Side-chain swaps in an antibody Fv against an ANTAR domain-containing protein

Target, from an Actinomycetota bacterium: MKSTHDDPTLPEDHDEIKREELEALEREVDGLKTALGTRTLIGKAIGLIIEREGVNETEAFEMLKTMSQHTNVRLRDVAARLAQEAQPAGKQEPEAPPP

Starting Fv: VH: DVQLQESGPSLVKPSQTLSLTCSVTGDSVTNIPYSWIRKFPGNRLEYMGYVTYSGDTDYNPSLKSRISITRDTSKNQYYLDLNSVTTEDTATYYCANRAGSYWGQGTLVTVSA VL: DIVLTQSPATLSVTPGNSVSLSCRASQSVGKVLHWYQQKSHESPRLLIKFASTLESGIPSRFSGSGSGTDFTLSINSVETEDFGMYFCQQLILSSTTFGGGTKLEIK

The predicted pose of the binder on its target:
Amino acid sequence: MKSTHDDPTLPEDHDEIKREELEALEREVDGLKTALGTRTLIGKAIGLIIEREGVNETEAFEMLKTMSQHTNVRLRDVAARLAQEAQPAGKQEPEAPPP
Amino acid sequence: DVQLQESGPSLVKPSQTLSLTCSVTGDSVTNIPYSWIRKFPGNRLEYMGYVTYSGDTDYNPSLKSRISITRDTSKNQYYLDLNSVTTEDTATYYCANRAGSYWGQGTLVTVSA
Amino acid sequence: DIVLTQSPATLSVTPGNSVSLSCRASQSVGKVLHWYQQKSHESPRLLIKFASTLESGIPSRFSGSGSGTDFTLSINSVETEDFGMYFCQQLILSSTTFGGGTKLEIK
């Protein structure tokens, strides 16, 4: 006998499990977006250091790490500050190349 | 190969502006930053500042009120202007790339009345 | 400002012997430290970049070590052309300074 009276949790538990799975996936996606954002900021900072110092990528990364250690500021935050300092004030944004 | 050459006056009077030119020749030296460095009598080196290919500058704080570093990328020339010189600005002046792998021969500038 | 202190101020050595030159930073510079040689009437020549990377064209008897605040330039079996001034330089972005130098001279 598979009466809904004897197992009221199956349909509601199924919907609750799906909602929990969606929320877990959303948290995972948010975590991946944060990691990608950090990687992007570090890449921009490395590019700025290459331009300003005339060094290669590995050397630029060493300089960025040293700045983080010297100032006791997280690498992401140092990179974000460098990226912000390089942008012109106001509304001007760099043009992106077409995909 | 890259070559750097400083040029300008060898004698400047106090209170005047010292103006030097760095001429860069050779293959494949685009888009790198250039610096000015000076060596005082007694072998002390002082970093003065740099300019990037895009024109961004950064100066030694001790000189910031009287230094200007500019460039003309069409001529591959980089310029130093140092205002209000005194006898303490007597030194050998070098241009070099920021990374330090290429240096000019240096030019002695004497500041004297 | 980050102060670089080089020692000794003068180092006398017989050709063929090995020497070590010291550079100490007042604050950590990580590995962002370069070594230059300057002989009389010549421009500085980059020897070692980023504490330990030998510049192209520099003889392998030169080597660098250290990180943070204590750095060493070593010359294995000094040759007569090695005599002259040696400078360290730190290159943390907006702040760059040189050490006072070590004179390497013949004993």
């Amino acid at each position: 006998m598979k009466s809904t009276h004897d197992d009221p949790t199956l349909p509601e538990d199924h919907d609750e499990i799906k909602r929990e799975e969606l929320e877990a996936l959303e948290r995972e996606v948010d975590g991946l977006k944060t990691a990608l954002g950090t990687r992007t900021l570090i890449g921009k900072a490395i590019g700025l250091i290459i331009e300003r110092e005339g060094v290669n990528e590995t050397e630029a990364f060493e300089m960025l790490k040293t700045m983080s250690q010297h100032t006791n500021v997280r690498l992401r935050d140092v990179a974000a500050r460098l990226a912000q300092e390089a942008q012109p004030a106001g509304k001007q944004e760099p043009e992106a190349p077409p995909p | 190969d890259v070559q750097l050459q400083e040029s300008g006056p060898s004698l400047v009077k106090p209170s005047q502006t010292l103006s030097l030119t760095c001429s860069v020749t050779g293959d494949s030296v685009t888009n790198i930053p250039y610096s000015w460095i000076r060596k005082f009598p007694g072998n002390r080196l002082e970093y003065m500042g740099y300019v990037t290919y895009s024109g961004d500058t950064d100066y030694n704080p001790s000189l910031k009120s009287r230094i200007s570093i500019t460039r003309d990328t069409s001529k591959n020339q980089y310029y130093l202007d140092l205002n209000s010189v005194t006898t303490e600005d007597t030194a050998t002046y070098y241009c070099a790339n920021r990374a330090g792998s290429y240096w000019g021969q240096g030019t002695l500038v004497t500041v004297s009345a | 400002d980050i102060v670089l202190t080089q020692s000794p101020a003068t180092l006398s050595v017989t050709p063929g012997n090995s020497v070590s030159l010291s550079c100490r930073a007042s604050q950590s510079v990580g590995k962002v430290l370069h070594w230059y040689q300057q002989k009389s009437h010549e421009s500085p020549r980059l020897l070692i970049k980023f504490a330990s990377t030998l510049e192209s064209g520099i003889p392998s008897r030169f080597s660098g070590s250290g990180s943070g605040t204590d750095f060493t330039l070593s010359i294995n079996s000094v040759e007569t052309e090695d005599f002259g001034m040696y400078f360290c330089q730190q290159l943390i972005l907006s702040s760059t300074t040189f050490g006072g130098g070590t004179k390497l001279e013949i004993k």

The site lay mainly along a largely helical stretch from Ile49 to His70, mixing nonpolar residues (Val55, Met63, Met67) with charged ones (Glu51, Arg52, Glu53, Glu59, Glu62). Target residues carry no prefix, while H: and L: mark the binder's heavy and light chains, each numbered sequentially. All structures and outcomes were computed, not measured. The starting Fv, which had no reliable pose on the target, served as the first lead.

1. The first candidate swapped L:Phe50 to Tyr in CDR-L2, where no contacts could yet be assigned. The complex was predicted to form less readily. Its pose was also uncertain, leaving the cost of the added hydroxyl unexplained.

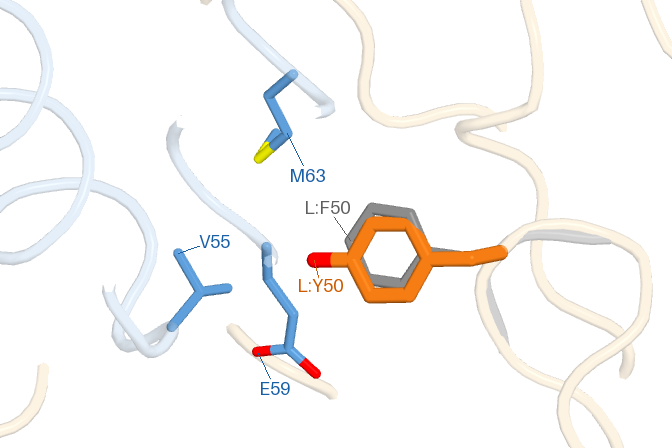
L:Phe50 to Tyr near Val55, Glu59 and Met63, with the old binder laid onto the new pose (old side chain gray, new orange, target residues blue). The close-ups each come from a single predicted structure, whose polar contacts are dashed; the text follows the consensus of the predictions, so the two can differ.

2. H:Arg98 to Tyr in CDR-H3 was paired with L:Leu91 to Ile in CDR-L3, neither old residue having known partners. The Fv was expected to bind worse. No dependable pose emerged, and the lost charge could not be separated from the altered branching.

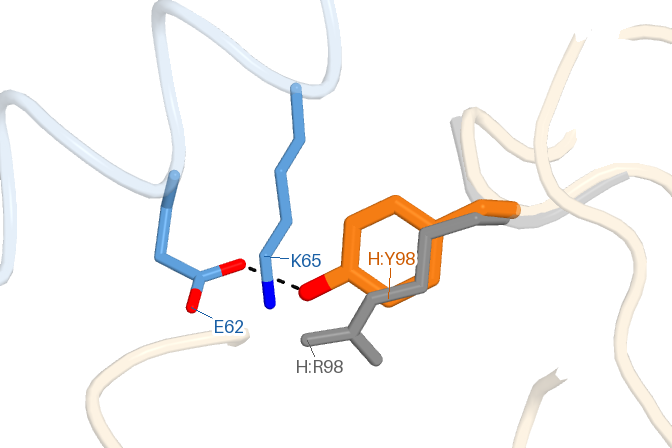
H:Arg98 to Tyr near Glu62 and Lys65, with the old binder laid onto the new pose.

3. H:Pro33 to Tyr in CDR-H1 came with L:Phe50 to Tyr, both at positions without established contacts. Against the current lead, the prediction was worse. The model was too uncertain to suggest why.

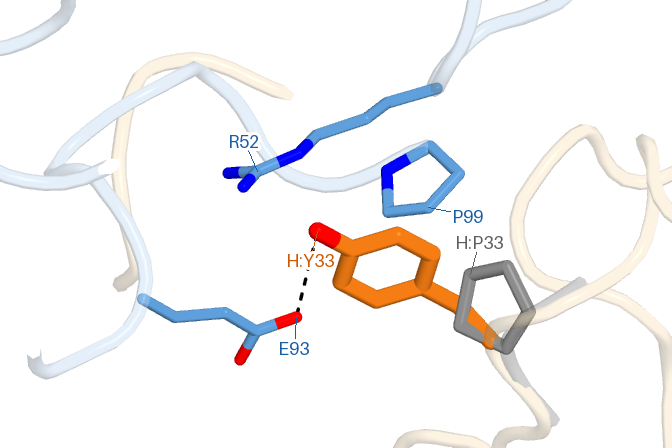
H:Pro33 to Tyr near Arg52, Glu93 and Pro99, with the old binder overlaid on the new pose.

4. H:Pro33 to Asp put an acid in place of a rigid residue with no assigned partner. Modeling suggested that this loosened binding. The pose remained unresolved and offered no explanation.

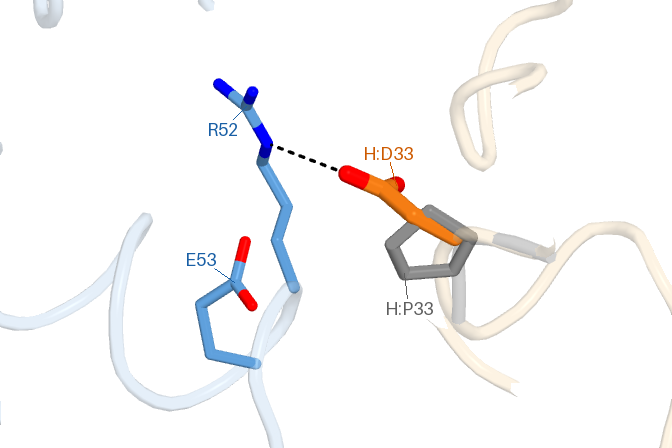
H:Pro33 to Asp near Arg52 and Glu53, with the old binder overlaid on the new pose.

5. H:Arg98 to Gly was combined with L:Ile92 to His in CDR-L3, again without prior contacts to go on. The pair was a predicted loss for binding. No trustworthy pose appeared, and neither swap could be singled out.

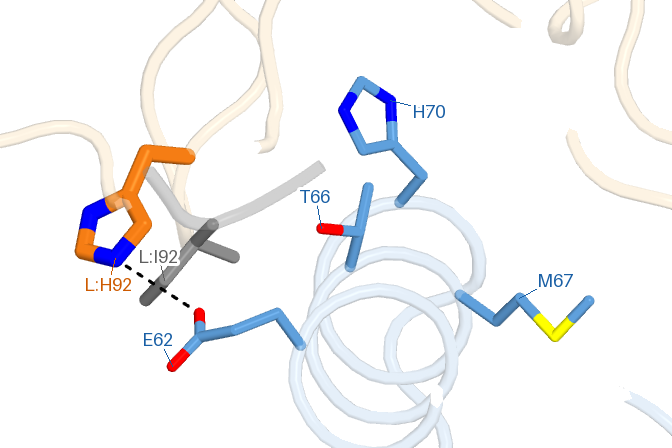
L:Ile92 to His, shown with Glu62, Thr66, Met67 and His70.

6. L:Ser28 to Tyr in CDR-L1 accompanied L:Leu93 to Ile in CDR-L3, where contacts were likewise undefined. Compared with the current lead, the computed outcome was a gain, and both swaps were kept. In a now credible pose, L:Tyr28 lay against Thr66 and Gln69, hydrogen-bonded to Gln69 and made a backbone hydrogen bond with His70. L:Ile93 had no consistent contact. This hinted at a role for the tyrosine, though the credit belonged to the pair.

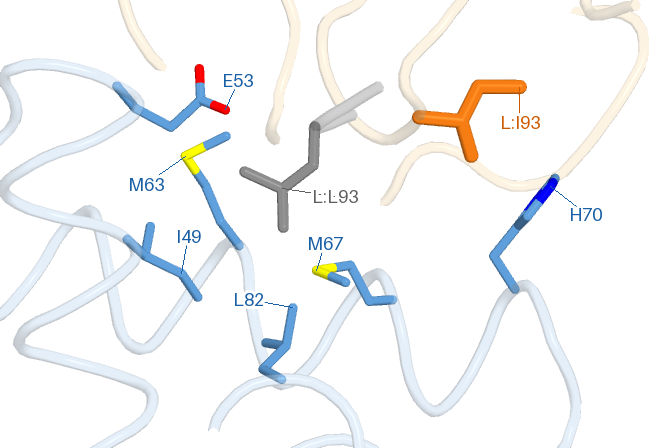
L:Leu93 to Ile, shown with Ile49, Met63, Met67 and Leu82.

7. L:Phe50 to Leu replaced a ring that rested on Val55, Glu59 and Met63. The complex was predicted to form far less readily, and the Fv could no longer be placed reliably. Leucine is also nonpolar, so this patch probably needed the breadth and flatness of the ring.

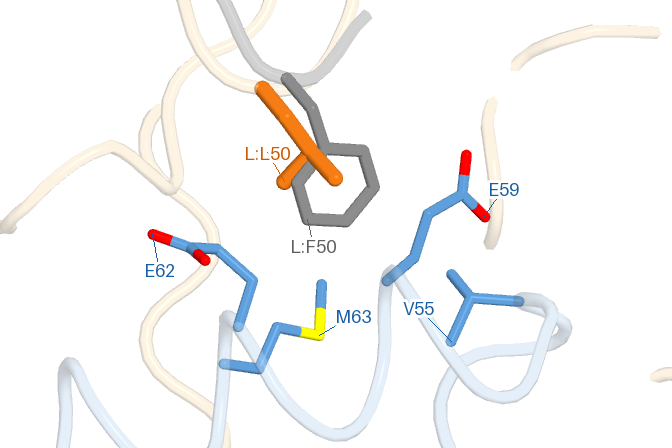
L:Phe50 to Leu, shown with Val55, Glu59, Glu62 and Met63.

8. L:Tyr28 to Gly removed the side chain lying against Thr66 and Gln69. The candidate was expected to bind worse. Glycine only grazed His70, and a new contact between H:Tyr50 and Arg52 apparently did not compensate. The tyrosine's packing and hydrogen bonds therefore seemed to matter, though glycine may also have loosened the loop.

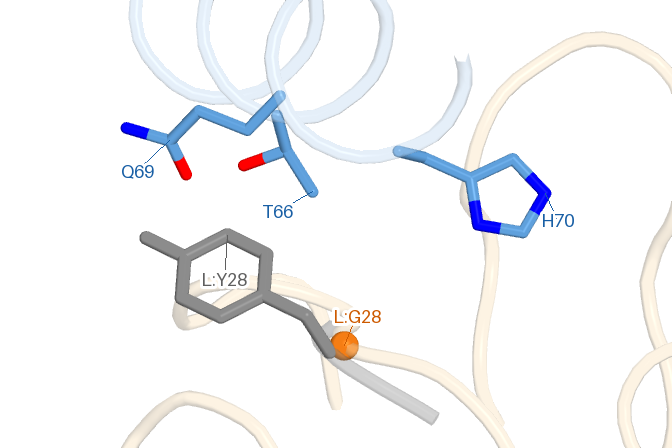
L:Tyr28 to Gly, shown with Thr66, Gln69 and His70.

9. L:Gln27 to Tyr changed a CDR-L1 residue that leaned on His70. The prediction was about level with the current lead, and the swap was not kept. Tyrosine met the same histidine, while L:Lys31 lost contact with Glu62. The ring seemed to add little that glutamine did not already supply.

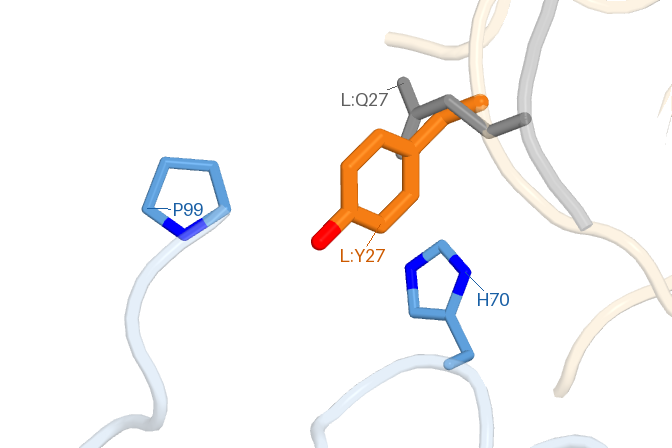
L:Gln27 to Tyr, shown with His70 and Pro99.

10. L:Leu91 to Phe enlarged a side chain in light contact with Met63. The modeled complex suggested tighter binding, and this candidate became the current lead. Phenylalanine packed against Met63, and elsewhere H:Tyr50 gained contact with Arg52 as L:Ile92 lost Thr66. Aromatic rings pair well with methionine's polarizable sulfur, and the longer reach probably filled a gap.

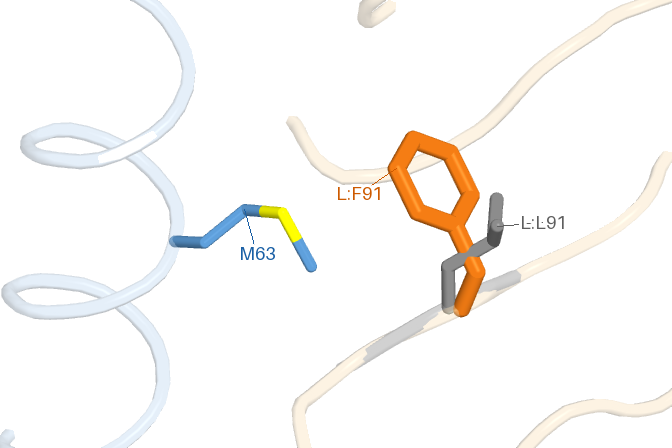
L:Leu91 to Phe, shown with Met63.

11. L:Phe91 to Trp and L:Ser94 to Ala altered CDR-L3 residues that sat against Met63 and brushed Met67, respectively. Together they were a predicted loss for binding. Tryptophan reached Glu53 and Val55 as well as Met63, while alanine made no lasting contact. The indole may have been too bulky despite its extra contacts, but neither swap was tested alone.

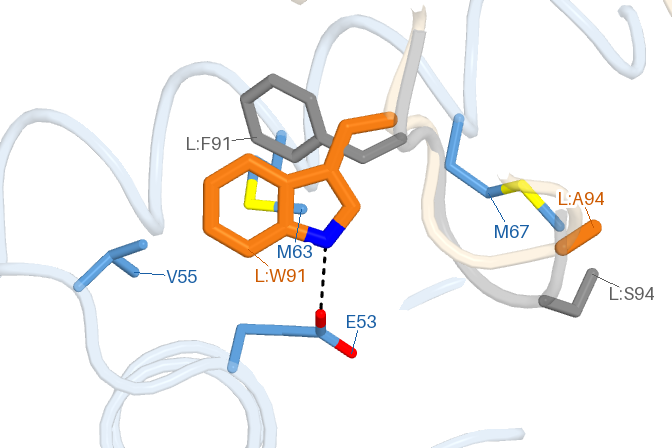
L:Phe91 to Trp and L:Ser94 to Ala, shown with Glu53, Val55, Met63 and Met67.

12. H:Tyr50 to Gln replaced a CDR-H2 residue that lay against Arg52 and, in this comparison, hydrogen-bonded to Glu53. The computed outcome was roughly a wash, so tyrosine stayed. Glutamine hydrogen-bonded to the backbone of Arg52, plausibly offsetting what was lost.

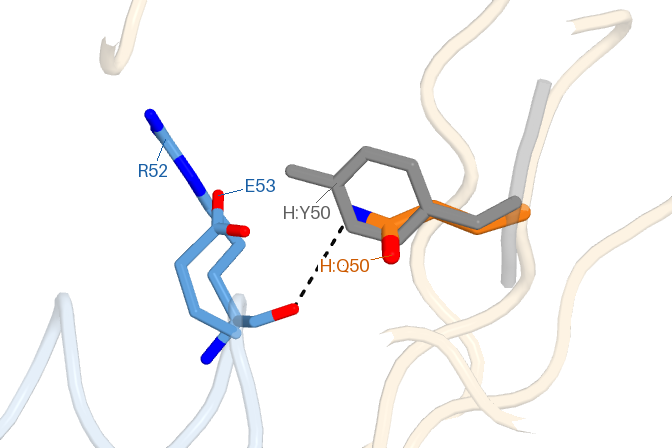
H:Tyr50 to Gln, shown with Arg52 and Glu53.

13. L:Phe50 to Leu was tried with L:Phe91 now present, the old ring still covering Val55, Glu59 and Met63. The complex was again predicted to form far less readily, and its pose became unreliable. A second phenylalanine on Met63 evidently could not stand in for the first.

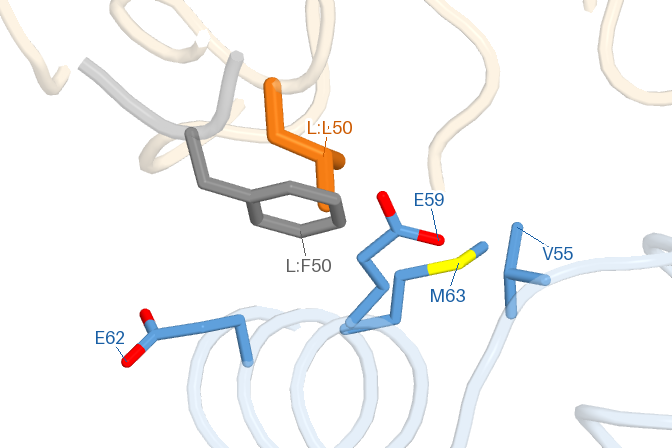
L:Phe50 to Leu, shown with Val55, Glu59, Glu62 and Met63.

14. L:Ser94 to Gly removed a small side chain that skimmed Met67. The Fv was expected to bind better, and the swap was carried forward. Glycine had no stable target contact, so contacts did not explain the gain. Its backbone freedom may have helped CDR-L3 settle.

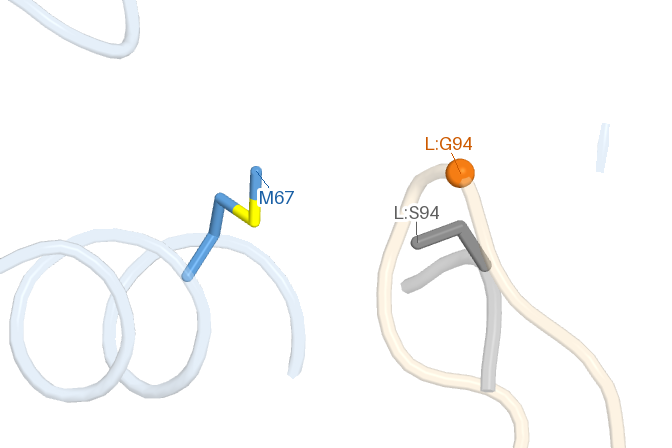
L:Ser94 to Gly, shown with Met67.

15. L:Phe91 to Tyr added a hydroxyl to the ring on Met63. Against the current lead, predicted binding was worse. The ring still met Met63, but contacts shifted elsewhere. H:Tyr50 traded packing against Arg52 for a hydrogen bond to Glu53, and L:Lys31 and L:Phe50 picked up Glu62. Glu51 lost both its hydrogen bond with H:Ser54 and its closeness to H:Asp56. The hydroxyl probably fitted poorly here and nudged the interface.

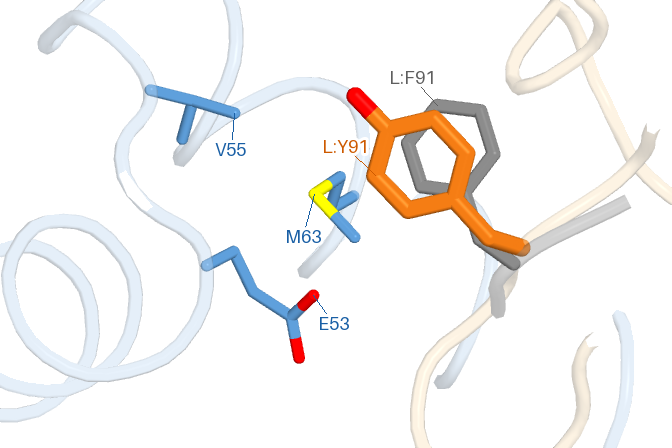
L:Phe91 to Tyr, shown with Glu53, Val55 and Met63.

16. H:Ala99 to His enlarged a CDR-H3 residue in light contact with Glu53 and Gly54. The model suggested essentially unchanged binding, and alanine stayed. Histidine hydrogen-bonded to Glu53 and packed against it and Val55. H:Tyr50 switched from Arg52 to Glu53, L:Lys31 and L:Phe50 gained Glu62, H:Pro33 lost Gly54, and H:Asp56 no longer sat near Glu51. These changes seemed to cancel.

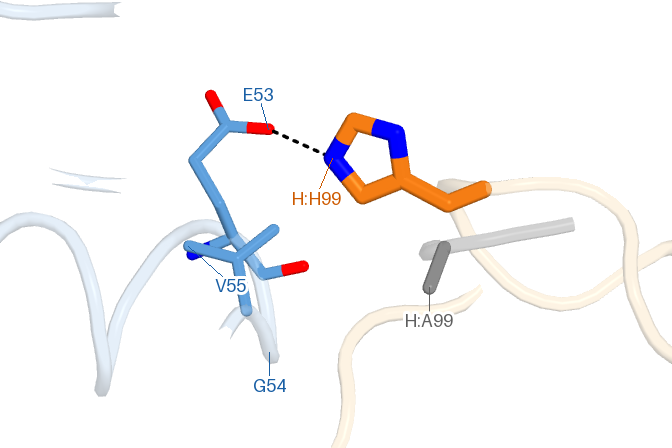
H:Ala99 to His, shown with Glu53, Gly54 and Val55.

17. H:Asp56 to Asn neutralized a CDR-H2 acid close to the similarly charged Glu51. The swap was predicted to be about binding-neutral and was not kept. Asparagine had no persistent contact, suggesting that any repulsion had cost little.

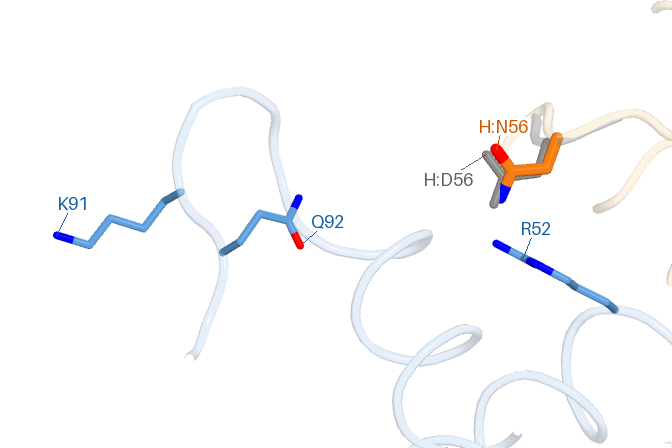
H:Asp56 to Asn, shown with Arg52, Lys91 and Gln92.

The best design overall was candidate 14, carrying L:Ser28 to Tyr, L:Leu91 to Phe, L:Leu93 to Ile and L:Ser94 to Gly. It was predicted to bind far better than the start, with a confidently modeled interface.

Final Fv: VH: DVQLQESGPSLVKPSQTLSLTCSVTGDSVTNIPYSWIRKFPGNRLEYMGYVTYSGDTDYNPSLKSRISITRDTSKNQYYLDLNSVTTEDTATYYCANRAGSYWGQGTLVTVSA VL: DIVLTQSPATLSVTPGNSVSLSCRASQYVGKVLHWYQQKSHESPRLLIKFASTLESGIPSRFSGSGSGTDFTLSINSVETEDFGMYFCQQFIIGSTTFGGGTKLEIK

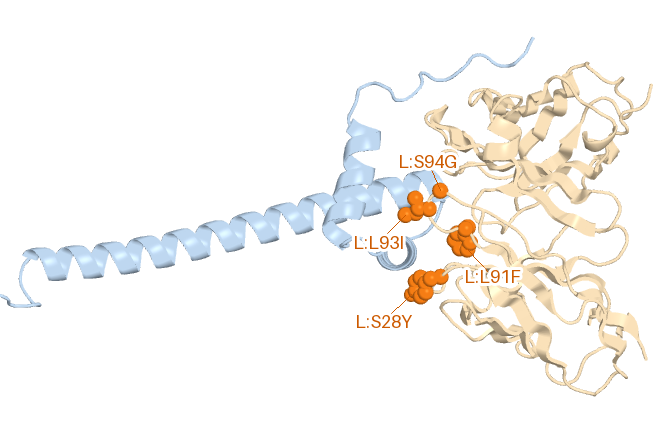
The whole final complex, with the target pale blue, the binder pale orange and side chains that differ from the start as orange spheres.

The predictions favored nonpolar packing around Met63, with phenylalanine at both L:50 and L:91, and tyrosine at L:28 against Thr66, Gln69 and His70. They also preferred glycine to serine at L:94. In the final model, L:Val32 touched Met63 and Thr66, and L:Ile93 had come to pack against Ile49, Met63, Met67 and Leu82. Salt bridges joined L:Lys49 to Glu59 and H:Arg98 to Glu53, though none of these last four binder residues was tested alone.

The clearest swap to avoid was leucine at L:50, followed by glycine at L:28 and tyrosine at L:91. Tyrosine at L:50, tried only before there was a reliable pose, and tryptophan at L:91, tried only in a pair, were less certain liabilities. The swaps at L:27, H:50, H:56 and H:99 made little predicted difference, suggesting that well-fitted rings on the light chain mattered more than added contacts elsewhere.